# Fitting a minibinder to a Rho guanine nucleotide exchange factor

The starting design is an 85-residue minibinder that lays two helices against a Rho guanine nucleotide exchange factor from Thalictrum thalictroides, possibly a single domain of the full protein. Every structure and binding outcome here is a computational prediction, and none is a measurement.

Target sequence: MASFNVSIQESSDPAGKKPQKDSSKNAPLDGNVVFLVFCREDPVSEEELRDYLSSTYGDVVEEIVMEEIDILRQEQPLYARVTFRSQATVDAIMDGNERIQFVINGKHVWARIYIPRE

Starting binder: GEEEEEEFDFDNLEEFERVMMRFFANNMEILMKFIERRKENGEGDGEKDEDLEFFLDFLADIMADFFKENGMDEMWEEFKRFLNR

Structure prediction before any mutation:
């Protein structure tokens, strides 16, 4: 009985199986986006994020968008958004917490589900 | 009003500064960049940068938790209101 991670894309099963209560009309399509904040002077690169997430959770990342920075000032990104392929992945990563912390190559990164303001 | 919340008196400010200095000692780079980016956001170029605003809110929550753990959450909230004036 191998690791099943349920082996399916689990993602949402055709979706509909859920009780959408308030799917009313404005389902928050960004429930699969997590916002990361880098807490150290040495930021985490996009490649480091992708490697960490894939080795820890599998092929779960759809897109990573790093903060735009001013290279003339040699700024480094302070935050990033990661879009995951499904909310199930985000739910597993957050494990019921409002905020979690990753440690990636010795660097602390805070993470929270991204909720854009209206 | 008698229920004024005891304006900032010197003792409260000193304790607030001690807590701030401990947070700063652990997070100096991010705190400095937070302050810089807040000034840029306040220049009001009109385009809302939702990621920056969410970032600033996120950092504020982290700081609020740190102050709460040190018994200074009321001072932190008052400080936030002061900054937003």
């Amino acid at each position: 009985m191998a690791s099943f991670n349920v082996s399916i894309q689990e993602s949402s099963d055709p979706a509909g199986k859920k009780p959408q209560k308030d799917s009313s009309k404005n389902a928050p399509l960004d429930g699969n986006v997590v916002f990361l904040v880098f807490c150290r002077e040495d930021p985490v690169s996009e490649e480091e994020l992708r490697d960490y997430l894939s080795s820890t959770y599998g092929d779960v990342v759809e897109e990573i968008v790093m903060e735009e920075i001013d290279i003339l000032r040699q700024e480094q990104p302070l935050y990033a958004r990661v879009t995951f392929r499904s909310q199930a992945t985000v739910d597993a990563i957050m494990d019921g917490n409002e905020r979690i912390q990753f440690v990636i190559n010795g660097k602390h990164v805070w993470a929270r589900i991204y909720i854009p303001r209206e | 009003g008698e229920e004024e919340e005891e304006e900032f008196d010197f003792d409260n400010l000193e304790e607030f500064e001690r807590v701030m200095m401990r947070f700063f000692a652990n997070n100096m780079e991010i705190l400095m960049k937070f302050i810089e980016r807040r000034k840029e956001n306040g220049e009001g170029d009109g385009e809302k940068d939702e990621d920056l605003e969410f970032f600033l809110d996120f950092l504020a929550d982290i700081m609020a938790d740190f102050f709460k753990e040190n018994g200074m959450d009321e001072m932190w909230e008052e400080f936030k209101r002061f900054l937003n004036r």

Helix 2 makes most of the contact. Binder F54, F55 and F58 cover a patch of target strands that includes F35, V37, Y79 and W110. Around it, binder D51, D57, D61 and D65 form salt bridges with target R81, R117, R112 and R99, respectively. Helix 1 rests on target loop residues C39, E41 and L78.

Each candidate is made from, and compared with, the best design so far, called the parent.

## 1. E40->R

We flag E40->R as probably indistinguishable from the parent in predicted affinity. Binder E40 pairs with target R73 but also lies near the like-charged E75. Arginine could trade one attraction for the other, though it has no reliable pose to confirm this. The parent stays.

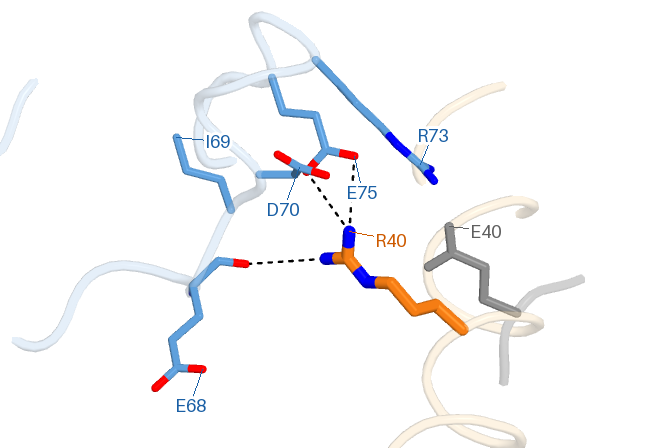
Binder E40->R near target R73 and E75, with the old side chain gray, the new one orange and target residues blue. Throughout, dashed lines are the polar contacts of just the one model drawn; the text goes by what most predictions agree on, which may be fewer bonds.

## 2. E50->D

The E50->D variant is predicted to keep the parent's affinity. Binder E50 only grazes target Y114, P116 and R117, and the shorter aspartate grazes just Y114. There seems little to lose at this edge, and the replacement is not kept.

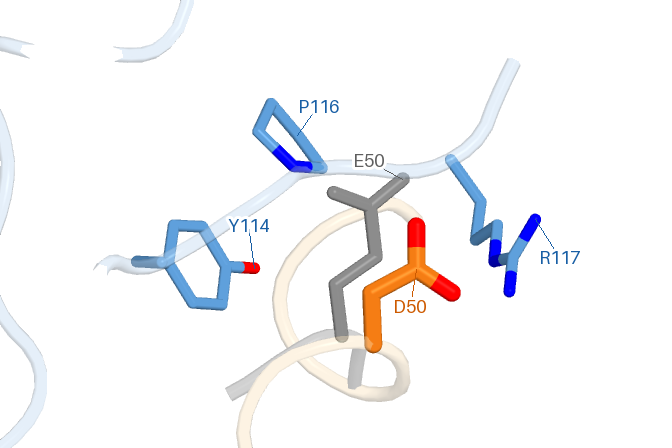
Binder E50->D beside target Y114, P116 and R117.

## 3. F16->E + I62->M

For F16->E + I62->M, predicted affinity goes up. Binder position 16 makes no lasting contact either way, while M62 lies against target R99 and W110 as isoleucine did. Helix 1 changes more: binder M20 gains target W110, and binder F23 gains V37 and C39. Binder I30 and F58 lose target C39 and F35, respectively.

Better nonpolar coverage by helix 1 may explain the gain, though neither replacement can be credited alone. Both carry forward.

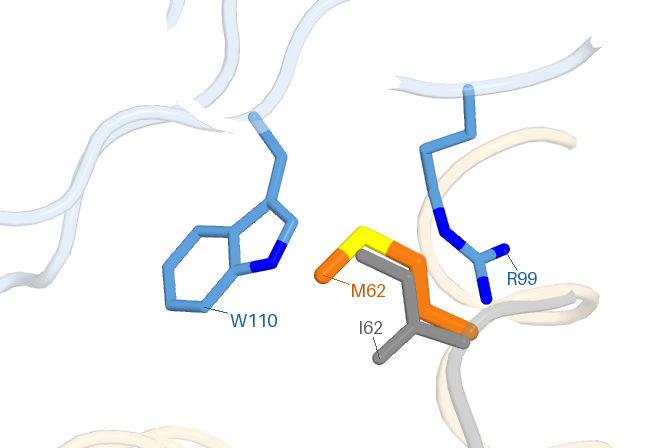
Binder I62->M with target R99 and W110.

## 4. N26->A + L52->E + F55->Y

N26->A + L52->E + F55->Y is predicted to bind more tightly than the parent. Binder A26 settles against target E41, which asparagine only brushed, and position 52 still just skims target Y79. Binder Y55 keeps target F35, V37 and Y79 but leaves L78.

Binder N27 also gains a hydrogen bond to the backbone of target R40, and binder D51 meets target F35. The small alanine may let helix 1 approach the loop more closely. The whole set enters the new parent.

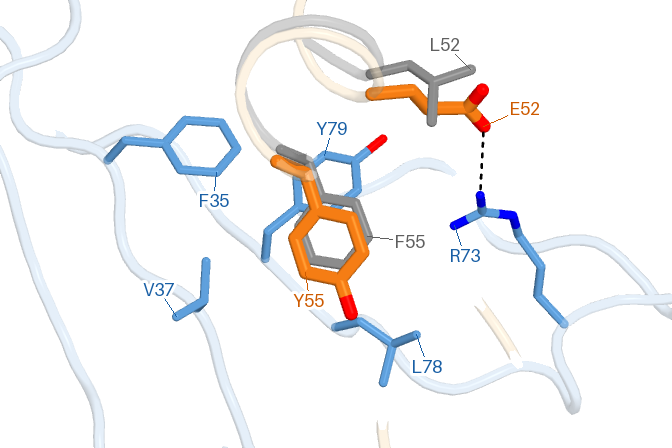
Binder F55->Y + L52->E near target F35, V37, L78 and Y79.

## 5. F58->Q + D61->Q

The F58->Q + D61->Q variant is expected to lose a great deal of affinity. In the parent, binder F58 nests among target V37, R99, W110, A111 and R112, and binder D61 forms a salt bridge with R112. Neither glutamine can be placed reliably. Removing both a nonpolar ring and a complementary charge plausibly undermines this region, and we keep the parent.

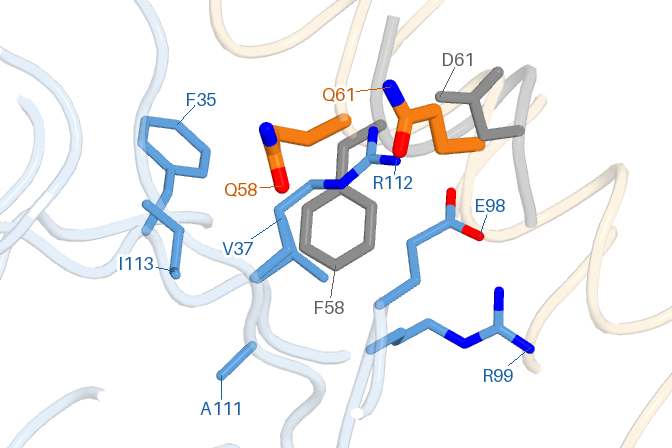
Binder F58->Q + D61->Q, laid onto the earlier design's pose, near target V37, R99, A111 and R112.

## 6. F23->R + E29->V + F54->Y + F58->Y

With F23->R + E29->V + F54->Y + F58->Y, predicted affinity falls. Binder F23 had covered target V37, F38, C39 and W110, binder E29 had paired with target R40, and binder F54 had touched target F35, R112, Y114 and I115.

The new side chains have no trustworthy pose. Adding charge or hydroxyls at three packed phenylalanines may be costly, as may losing the salt bridge. Nothing carries forward.

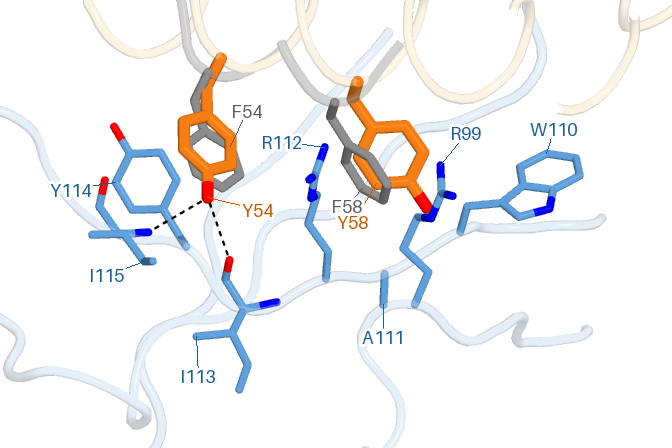
Binder F54->Y + F58->Y near target W110, R112, Y114 and I115.

## 7. F23->K + E29->W + I30->E + F54->W

F23->K + E29->W + I30->E + F54->W is probably a looser binder in the model. The pose shifts. Binder K23 pairs with target D42 but abandons V37, F38 and W110. Binder W29 loses the salt bridge to target R40, and binder E30 loses target L78.

Binder W54 keeps the phenylalanine's partners and adds a hydrogen bond to the backbone of target I115. New polar contacts apparently fail to repay what helix 1 gives up, so the parent stands.

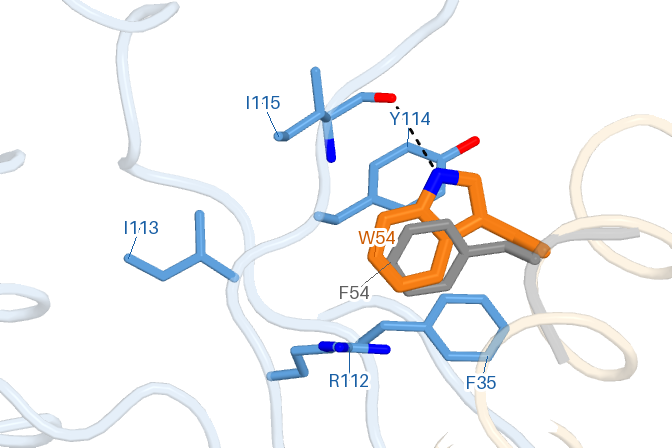
Binder F54->W with target F35, R112, Y114 and I115.

## 8. I30->A + F34->Y + F54->M + Y55->E

The I30->A + F34->Y + F54->M + Y55->E variant is predicted to lose affinity and is set aside. Binder I30 had rested on target R40 and L78, while binder F34 had no persistent contact. The new placements are uncertain. One suspect is binder E55, which brings a charge where a ring covered target F35, V37 and Y79, but the ring at 54 is lost too.

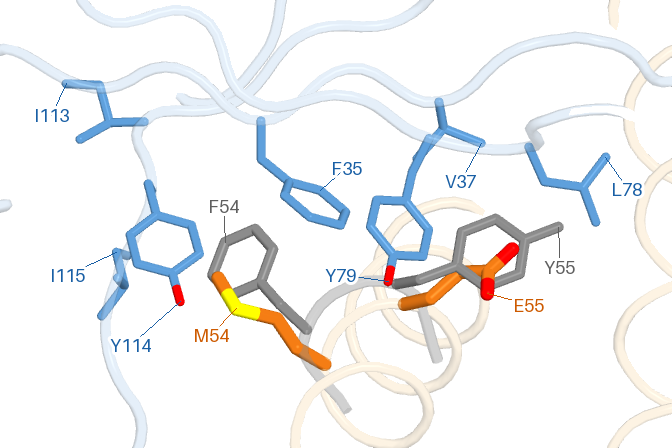
Binder F54->M + Y55->E near target F35, V37, Y79 and Y114.

## 9. Y55->N

For Y55->N, predicted affinity drops sharply. Asparagine finds no dependable pose where tyrosine lay on target F35, V37 and Y79. Because this is a single replacement, the loss belongs to binder position 55. A short polar amide probably cannot cover that nonpolar surface as a ring does. Tyrosine stays.

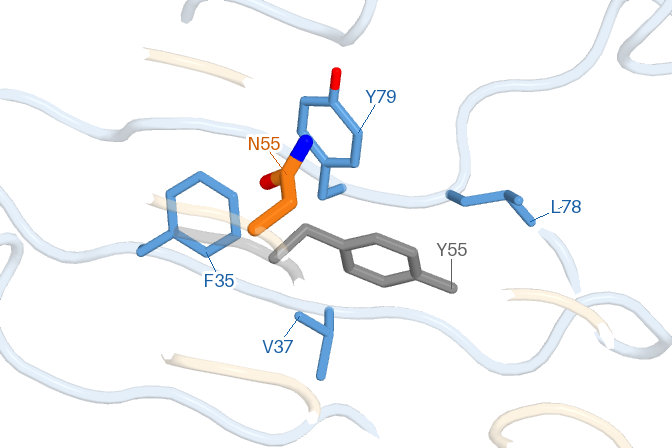
Binder Y55->N, laid onto the earlier design's pose, near target F35, V37, L78 and Y79.

## 10. F54->L + F58->L

We flag F54->L + F58->L as likely to bind more loosely in the prediction. Binder L54 loses target R112, and binder L58 keeps V37 and R112 but no longer reaches R99, W110 or A111. Leucine preserves nonpolar character, so the breadth of the rings seems to matter for at least one position. Both phenylalanines remain.

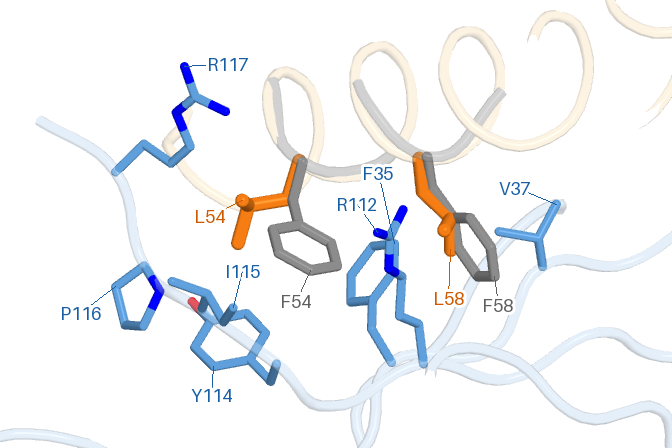
Binder F54->L + F58->L with target F35, V37, R112 and Y114.

## 11. R22->S + D51->Y

The R22->S + D51->Y variant is expected to match the parent's affinity. Binder S22 gives up salt bridges with target E41 and D42. Binder Y51 trades the salt bridge to target R81 for a hydrogen bond and lies against Y79 and Y114, while binder E50 takes over hydrogen bonding to Y114. Gains and losses may cancel, and the parent is unchanged.

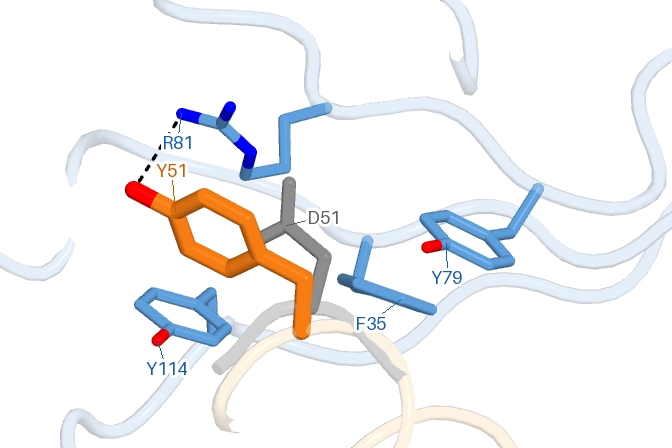
Binder D51->Y with target Y79, R81 and Y114.

## 12. V19->N + E29->D + F58->M

With V19->N + E29->D + F58->M, computed affinity goes down. Binder N19 hydrogen-bonds to target H108 but loses the contact valine made with W110. Binder D29 still pairs with target R40, and binder M58 keeps all of the phenylalanine's neighbors. Thinner coverage of W110 or the missing ring could be responsible, but the contacts do not settle it. We keep the parent.

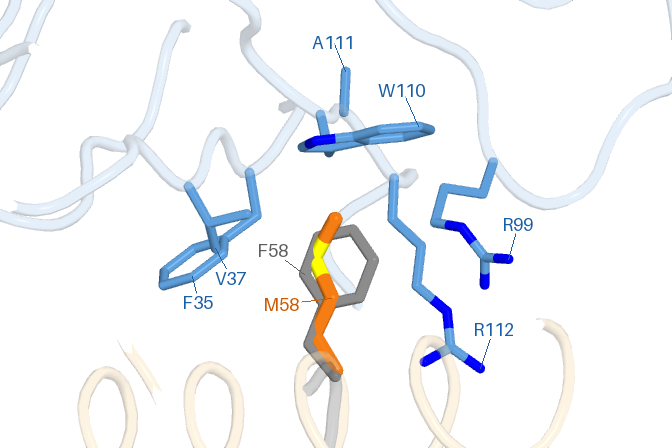
Binder F58->M near target V37, R99, W110 and R112, with the old binder laid onto the new pose.

## 13. E53->L

E53->L is predicted to bind more tightly than the parent. Binder E53 has no stable contact in this parent, whereas leucine brushes target R117, and binder E50 now rests against that arginine too. Leucine favors helices and removes a charge from an acidic stretch, so it may steady helix 2. The light contact alone explains little. This candidate becomes the parent.

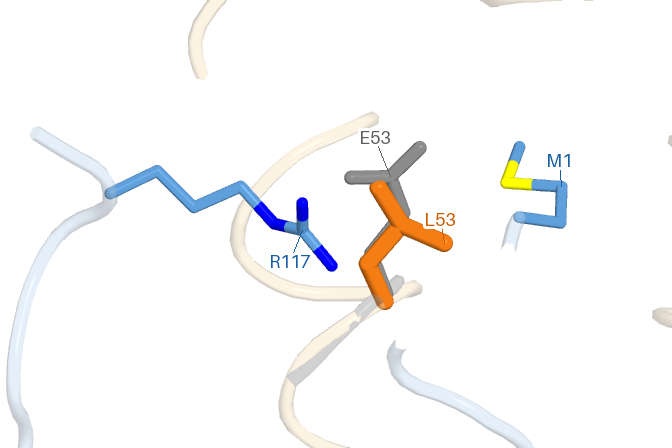
Binder E53->L near target R117, with the old binder laid onto the new pose.

## 14. F8->V + Y55->F

The F8->V + Y55->F variant is predicted to lose affinity. Binder position 8 sits in a loop with no regular target contact. At binder position 55, both rings touch target F35, V37, L78 and Y79. The contacts offer no explanation, and the effect could lie within the binder's own fold. Neither replacement is kept.

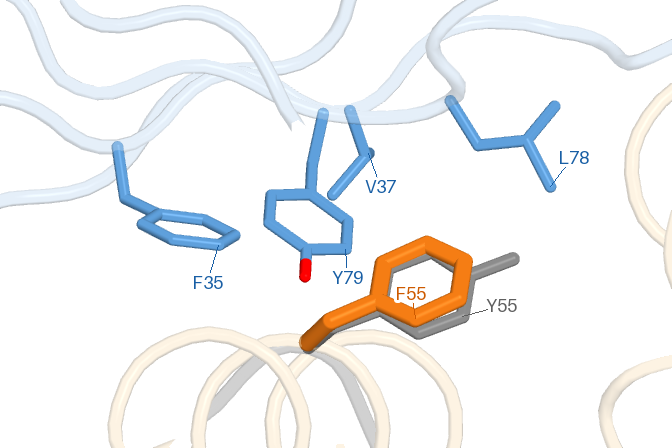
Binder Y55->F with target F35, V37, L78 and Y79.

## 15. F23->A

For F23->A, predicted affinity declines. Binder A23 still touches target C39 and W110 but cannot reach V37 or F38. Binder A26 also loses target E41, and binder Y55 loses target L78. This single replacement suggests that the ring fills a space between the target's strands and loop and helps seat both helices. F23 stays.

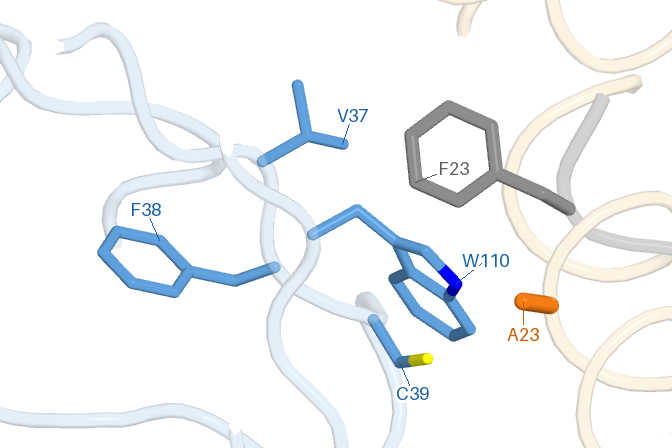
Binder F23->A with target V37, F38, C39 and W110.

## 16. F23->I + A26->Y + I30->V + D65->S

We flag F23->I + A26->Y + I30->V + D65->S as probably looser in predicted binding. The pose moves, and binder I23 holds no lasting contact. Binder Y26 meets target R40 in place of E41, binder V30 only grazes target L78, and binder S65 lacks the salt bridge to target R99.

Binder N27 also loses its hydrogen bonds to the backbone of target F38 and R40. Helix 1 appears to have slipped from its seat, and the parent stands.

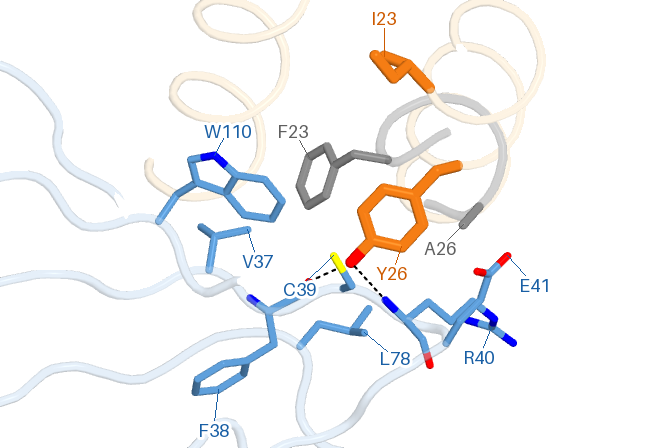
Binder F23->I + A26->Y near target V37, C39, R40, E41 and W110.

## 17. I30->P + E36->Q + E50->K + Y55->F

The I30->P + E36->Q + E50->K + Y55->F variant is predicted to gain affinity. Binder P30 keeps target R40 and L78, binder Q36 has no regular contact, and binder K50 merely skims target Y114 and R117. Binder F55 keeps the tyrosine's partners, while binder V19 loses target W110.

The contacts do not explain the gain. Proline might reshape helix 1, or the reduced negative charge might help. Y55->F also appeared in candidate 14, so we cannot call either ring superior. All four replacements carry forward.

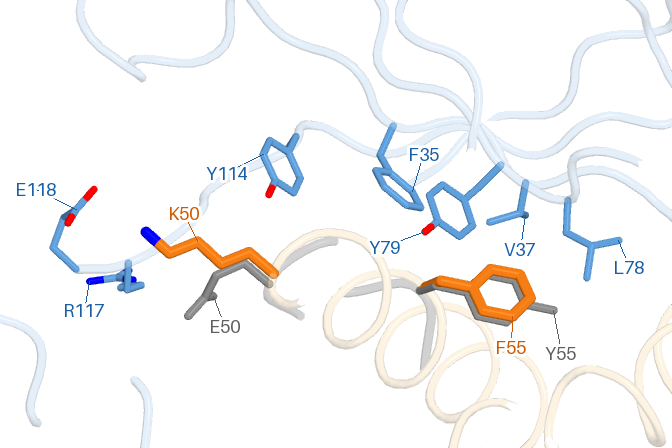
Binder Y55->F + E50->K near target F35, V37, Y79, Y114 and R117.

## 18. N27->T + D51->F

With N27->T + D51->F, modelled affinity falls. Binder T27 loses the hydrogen bonds to the backbone of target F38 and R40. Binder F51 lies against target Y79, R81 and Y114 but forms neither the aspartate's salt bridge nor its hydrogen bond.

Binder V19 regains target W110 and binder R22 pairs with target E41 and D42, apparently without making up the difference. Either polar loss could matter, and the parent stays.

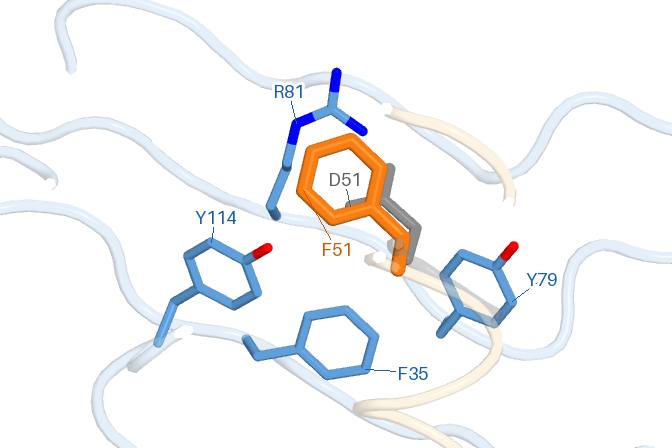
Binder D51->F with target Y79, R81 and Y114.

## 19. M20->R + L59->M

M20->R + L59->M is predicted to bind more tightly than the parent. Binder R20 gives up methionine's contact with target W110 and sits near the like-charged R99, which hardly explains a gain. Binder M59 brushes target V37, which leucine did not steadily touch.

Meanwhile, binder L53 settles on target R117, and binder D57 forms a salt bridge with it. A better seat for helix 2 may be the reason. Both replacements are kept.

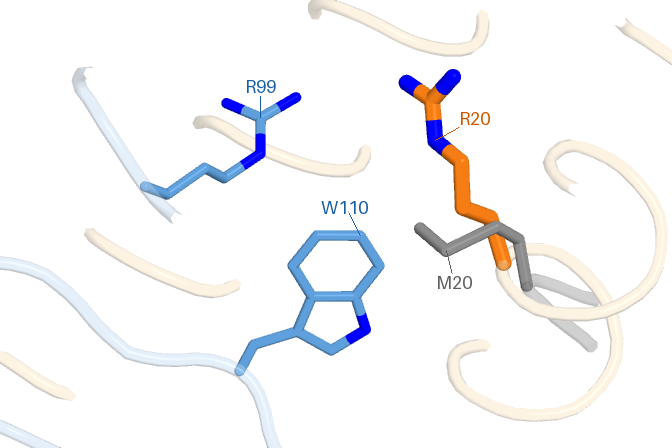
Binder M20->R near target R99 and W110.

## What the predictions favor

Candidate 19 is the best design overall. It is predicted to bind far more tightly than the starting design, and its interface is modelled with confidence.

Final binder: GEEEEEEFDFDNLEEEERVRMRFFAANMEPLMKFIQRRKENGEGDGEKDKDELFFLDFMADMMADFFKENGMDEMWEEFKRFLNR

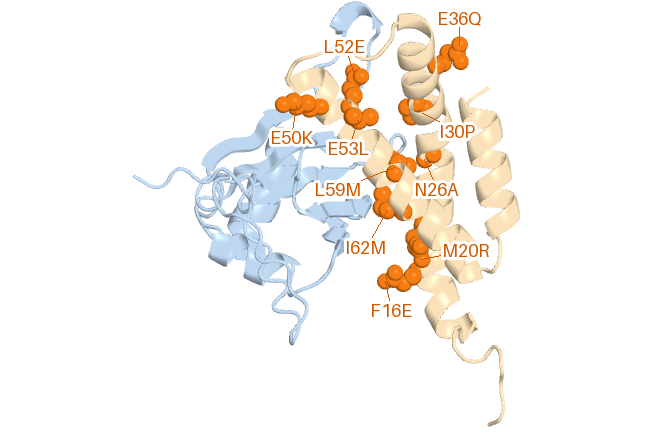
The whole final complex, with the target pale blue, the binder pale orange and side chains that differ from the start as orange spheres.

The predictions favor an aromatic center on the target's surface around F35, V37, Y79 and W110. Binder position 23 suits phenylalanine, and position 55 takes phenylalanine or tyrosine. Single replacements show the cost of removing either ring. Phenylalanine also looks best at 54 and 58, although their alternatives always came with other changes.

Around that center, the favored design uses acidic binder residues to meet target arginines: E29 with R40, E47 and D51 with R81, D57 with R117, D61 with R112, and D65 with R99. Binder N27 hydrogen-bonds to the backbone of the target loop beside a small A26. Leucine is favored over glutamate at binder position 53, while positions 40 and 50 appear tolerant.

The predictions argue against shrinking the central rings, replacing them with polar or charged side chains, or giving up their nonpolar coverage for an extra hydrogen bond or salt bridge.